# Editing a minibinder against glutathione S-transferase omega

The target is glutathione S-transferase omega.

Target sequence: MRFCPYAQRTRLFLAAKGIEHETINIHLKQKPKWFLLEKNPVGKVPVLEKDGEMVFESLVCNEYLDHAYPEHCLTPRDPVEKMRQTMLLSVFDQMVMSHYYSYLRASQTGDYSALSKKFGFGLQHLEKALTEPFFGGNQPGALDYNLWPWFERFSTIPNRSEELSERRVPRLAAWMERMLEQPAVKACYMPYELYSQFVTSFAAGDPDYDAGLG

Starting binder sequence: GELDLDDPDDLARIFLAVQDPSNPRREAALGFALLKQFSDDQLEAMREALRERGEEPAVERLRRLMEAMREFRALVEKARAGGGGAPLRFYDVH

All structures and outcomes described here come from computation, and none is an experimental measurement.

## Variant 1: R25V+L34R

Both edits lie in binder helix 2, where R25 forms a salt bridge with target E57, close to the like-charged K44, and L34 rests on target M83. The modelled interaction gets weaker, so the starting design remains the incumbent. V25 touches target E57 without pairing charges, R34 meets target M83 and T86, and binder L3, A29 and L30 lose contacts. Either the missing salt bridge or the new charge beside a methionine could be responsible.

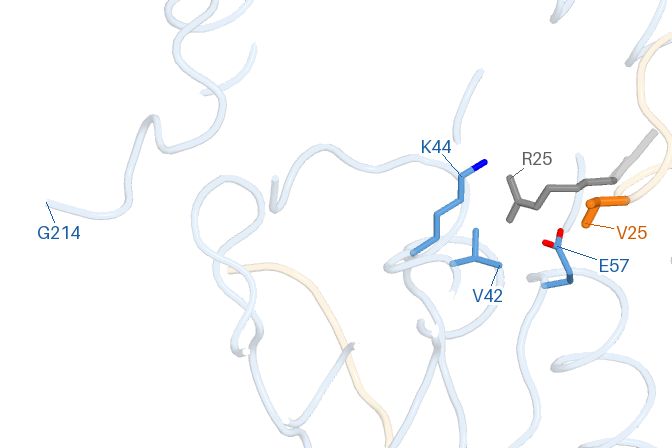
R25V near target K44 and E57, with the old side chain gray, the new one orange and target residues blue. The close-ups each come from a single predicted structure, whose polar contacts are dashed; some don't hold up in repeat predictions, and the text doesn't count them.

## Variant 2: R25I+L30F

Isoleucine replaces the salt-bridging R25, and phenylalanine replaces L30, which lies against target L59, L89 and S90. Predicted affinity is lower, and neither edit is kept. F30 additionally reaches target D93, while I25 merely touches target E57. Losing the charge pair is again a plausible cause, though the bulkier ring may contribute.

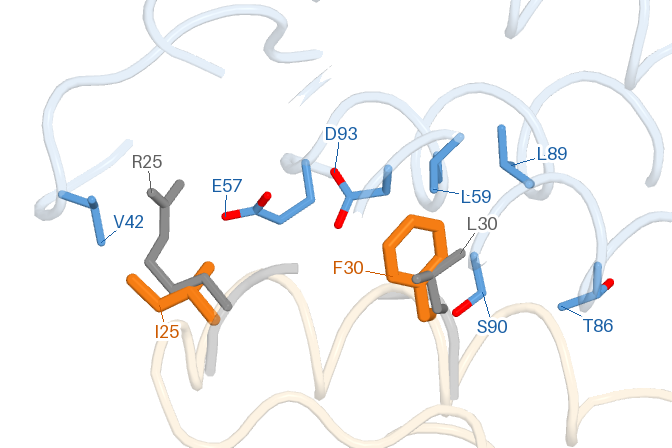
R25I and L30F with target E57, L59, L89, S90 and D93.

## Variant 3: R25N+H94I

R25 becomes a neutral polar residue, and isoleucine replaces the binder's terminal H94, which touches target N25 and shares backbone hydrogen bonds with M1 and I26. The pair gives a predicted loss and is dropped. I94 retains those bonds and adds packing against target I26 and H27, but binder N25 only grazes target L59. Every replacement of R25 so far removes its salt bridge, which suggests that it matters, although none isolates it.

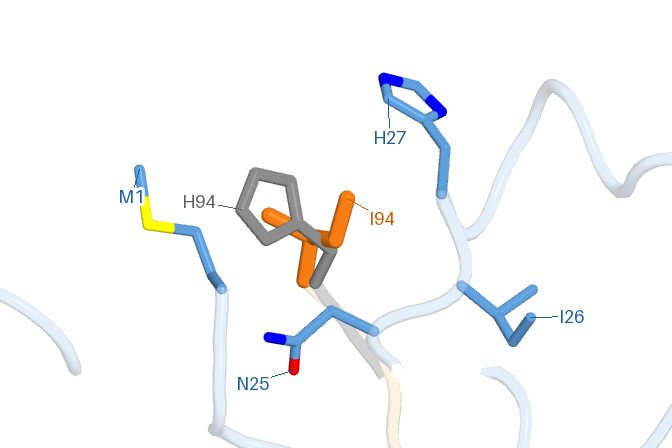
H94I beside target M1, N25, I26 and H27.

## Variant 4: F72R+L88D

F72, in binder helix 4, lies against target E63, Y64 and H67. L88, in the following loop, contacts target H21, L48 and Y69 and pairs its backbone with E22. Predicted binding is greatly reduced, and the incumbent stays. The binder can no longer be placed reliably, so its new contacts are unknown. Charges are probably costly where hydrophobic side chains were sheltered, but either edit could dominate.

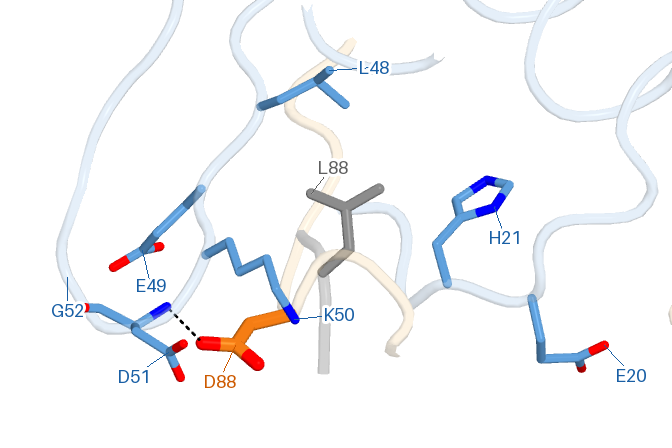
L88D near target H21, L48 and K50.

## Variant 5: L5I

L5, in the binder's opening loop, touches target P79, V80 and M83. With isoleucine there, the design is expected to be a stronger binder and becomes the incumbent. I5 has the same partners, and binder L30 picks up target D93. These contacts do not clearly explain the gain.

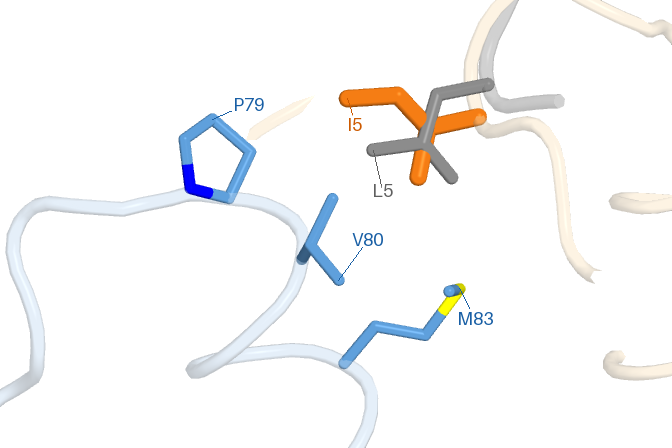
L5I against target P79, V80 and M83.

## Variant 6: K36D+P87V

K36, in binder helix 2, leans on target H67, while loop residue P87 only skims target E22 and E49. Predicted affinity is higher, and both edits carry forward. D36 forms a hydrogen bond with target H67 and a salt bridge with K82, despite the nearby negative E63. V87 stays peripheral. Removing a positive charge near target K82 may help, but so may a change in the loop's shape.

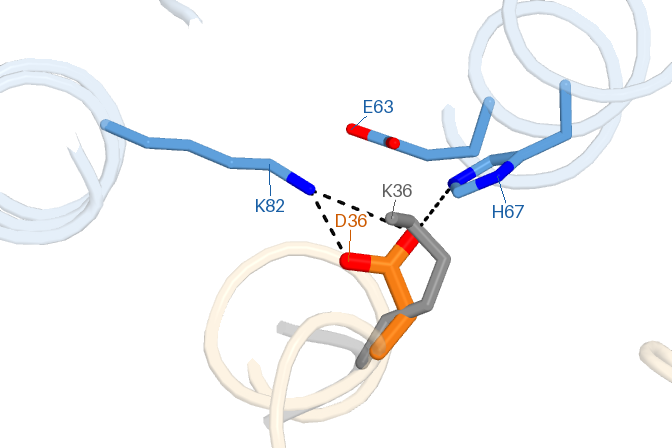
K36D among target E63, H67 and K82.

## Variant 7: I5L+D36V

Binder I5, now touching only target P79, reverts to leucine, and valine replaces D36, the partner of target H67 and K82. The modelled interaction gets stronger, making this the incumbent. L5 covers target P79, V80 and M83, while V36 trades the polar bonds for contact with target E63. The salt bridge thus looks dispensable. A neutral residue may avoid repulsion from both target E63 and K82, though the restored loop packing could also count.

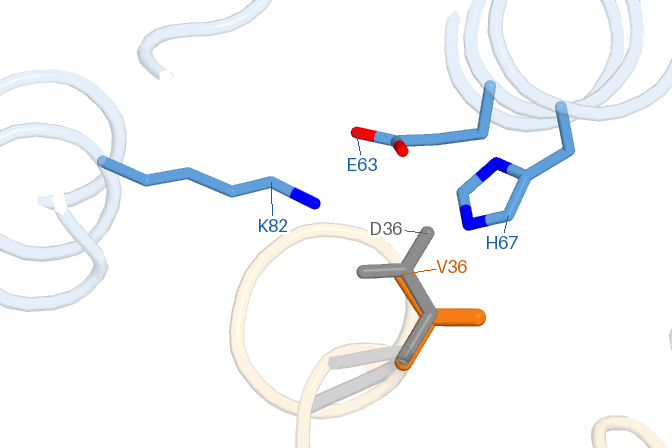
D36V among target E63, H67 and K82.

## Variant 8: F90L+H94P

F90, on the binder's strand, nestles among target A7, T10, R11, L14, H21, P46 and L48. H94 touches target N25 and pairs its backbone with I26. Predicted binding is essentially unchanged, so the incumbent stands. L90 keeps target R11, L14 and L48, plus backbone bonds to E22 and I24. P94, lacking an amide hydrogen, loses the bond to target I26 but gains one to R2. The surviving strand pairing may be sufficient.

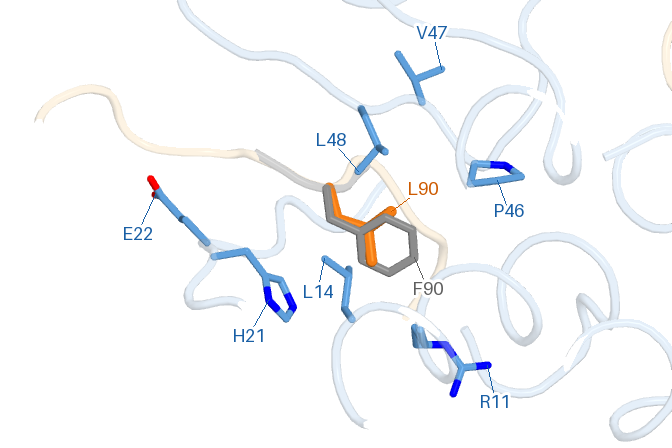
F90L with target R11, L14, H21 and L48.

## Variant 9: A33S

A33, in binder helix 2, hydrogen-bonds through its backbone to target K82. Serine leaves predicted affinity about level and is not adopted. S33 preserves that bond and adds one to target E63, which perhaps only repays the cost of taking these polar groups out of water.

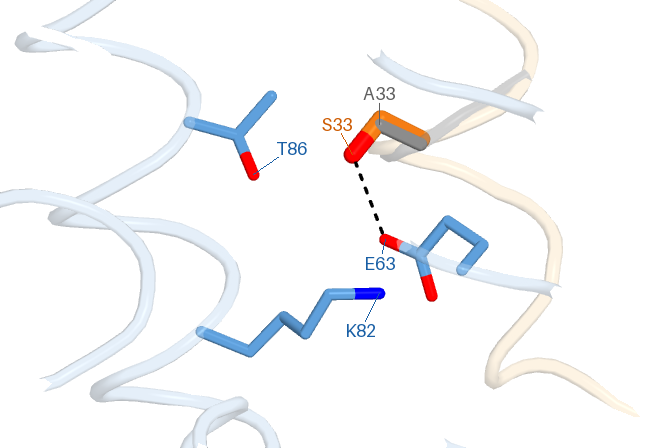
A33S near target E63, K82 and T86.

## Variant 10: K78E

This edit reverses the charge of K78 in binder helix 4, which forms a salt bridge with target E53 and a hydrogen bond to the D51 backbone. There is no clear predicted gain or loss, and lysine stays. E78 makes no lasting contact with the target. The lysine's bonds may be worth little because water competes for them.

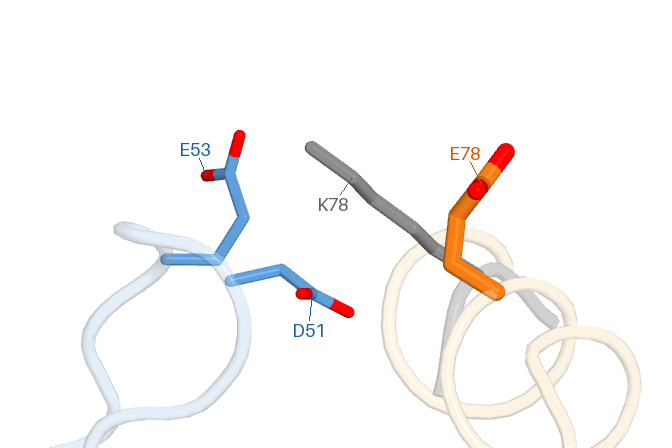
K78E beside target D51 and E53.

## Variant 11: H94F

Phenylalanine replaces the binder's last residue, which contacts target N25 and the I26 backbone. The modelled interaction is about as strong as before, and the edit is set aside. F94 lies against target N25, I26 and H27 and adds a backbone bond to L28. Binder V76 and F90 lose some packing, possibly offsetting these additions.

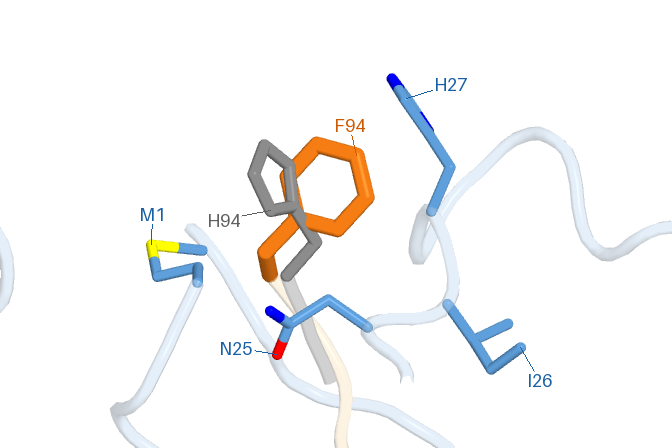
H94F beside target N25, I26 and H27.

## Variant 12: F90L+D92I

Leucine again replaces F90 in its pocket around target L14 and L48, and isoleucine replaces strand residue D92, the salt-bridge partner of target R11. Predicted affinity hardly moves, and the incumbent is retained. L90 still touches target L14 and L48, while I92 meets target A7, T23 and N25. Both keep their backbone bonds, which may matter more than the charge pair.

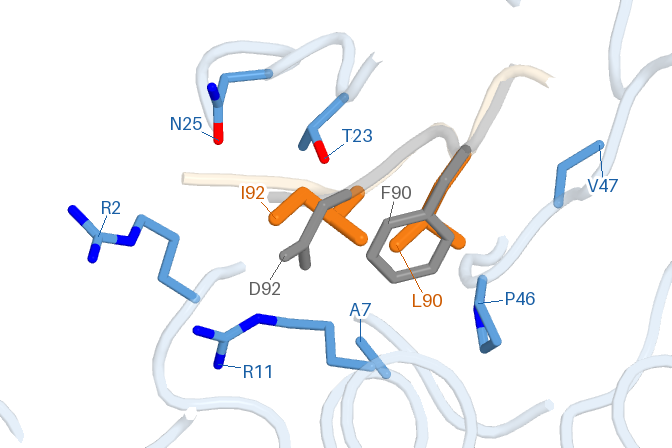
F90L and D92I with target A7, R11, T23 and N25.

## Variant 13: Y91V

Y91, mid-strand in the binder, contacts target I24, I26, W34, F35, K39 and V47 and hydrogen-bonds to E49. The valine variant is expected to bind about equally well and is not carried forward. V91 retains target I26, W34, F35 and V47, including backbone pairing with the last. Valine suits strands and apparently preserves enough hydrophobic contact.

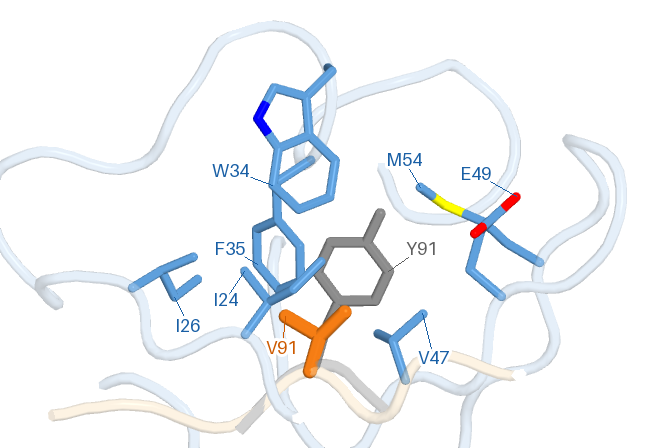
Y91V among target I26, W34, F35, V47 and E49.

## Variant 14: F90L+V93Y

The pocket edit at F90 comes with tyrosine in place of V93, a strand residue touching target L28 and V45. Predicted binding stays much the same, leaving the incumbent in place. L90 touches less of the pocket, while Y93 extends to target C4, K31 and D210 and bonds to the M1 backbone. The edits could cancel, or each could matter little.

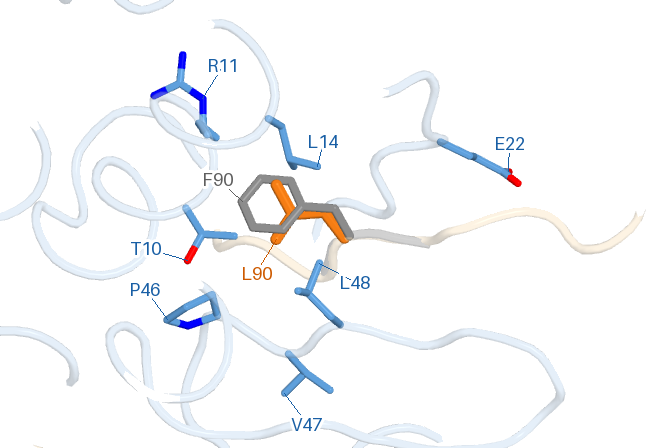
F90L with target T10, R11, L14 and L48.

## Variant 15: L88I

Binder L88, lying against target H21, L48 and Y69, becomes its isomer. The modelled interaction holds roughly steady, and leucine is kept. I88 exchanges target L48 for K50 and maintains the backbone bond to E22. A similarly sized hydrophobic residue seems to serve just as well.

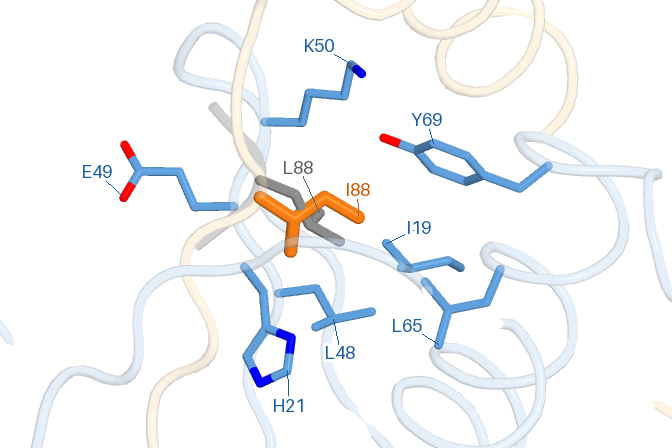
L88I among target H21, L48, K50 and Y69.

## Variant 16: V87P+F90L

Binder V87, which brushes target E22, E49 and K50, returns to proline, and F90 in the pocket becomes leucine. Predicted affinity is comparable, so neither edit is taken up. P87 remains marginal, binder A86 regains a backbone hydrogen bond to target K50, and L90 holds target R11, L14 and L48. This hints that valine at position 87 is not essential.

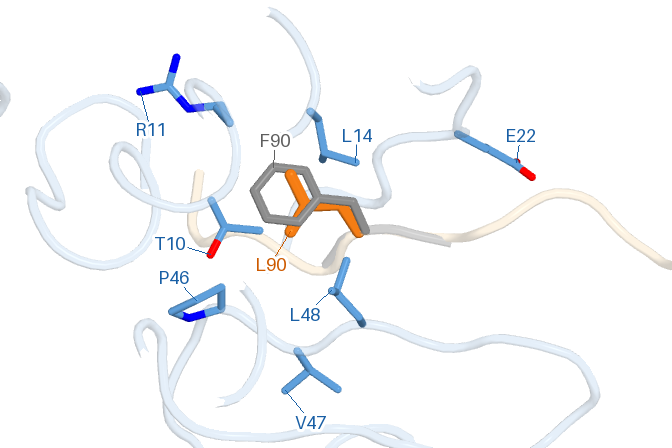
F90L near target R11, L14, P46 and L48.

## The final design

The best design is variant 7, which differs from the start by K36V+P87V and is expected to be a much stronger binder.

Final sequence: GELDLDDPDDLARIFLAVQDPSNPRREAALGFALLVQFSDDQLEAMREALRERGEEPAVERLRRLMEAMREFRALVEKARAGGGGAVLRFYDVH

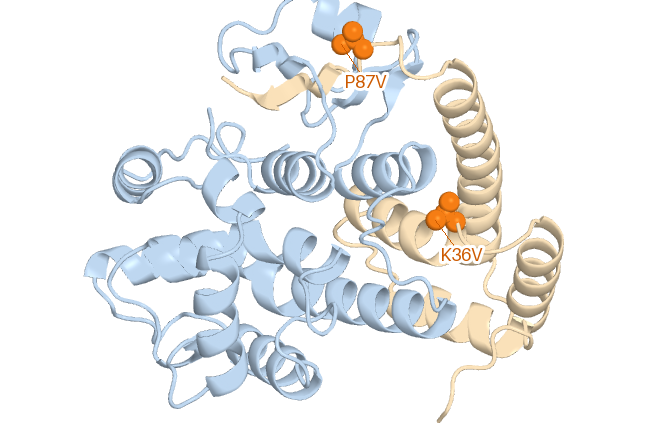
The final complex, with the target pale blue, the binder pale orange and side chains that differ from the start as orange spheres.

## What this target wants from a binder

The predictions favor a binder that combines helical packing with a strand paired to the target's backbone. Hydrophobic binder residues L5, I14, L34 and F38 gather around target M83, L30 covers target L59 and L89, and F32 and F72 lie over target V60 and E63. The best design has a small neutral side chain at position 36, near target E63 and K82, although that edit is never tested alone. Arginine appears preferable at position 25, opposite target E57.

Binder residues 88 to 94 make backbone bonds with target E22, I24, I26, V47 and E49. Here the predictions accept leucine or isoleucine at 88, phenylalanine or leucine at 90, and tyrosine or valine at 91. Larger side chains at 93 and 94 bring no evident predicted gain, and the salt bridges from 78 and 92 look optional.

The changes to avoid, all seen only in combinations, are replacing R25, the accompanying L30F and L34R, and above all placing charges at binder positions 72 and 88 together.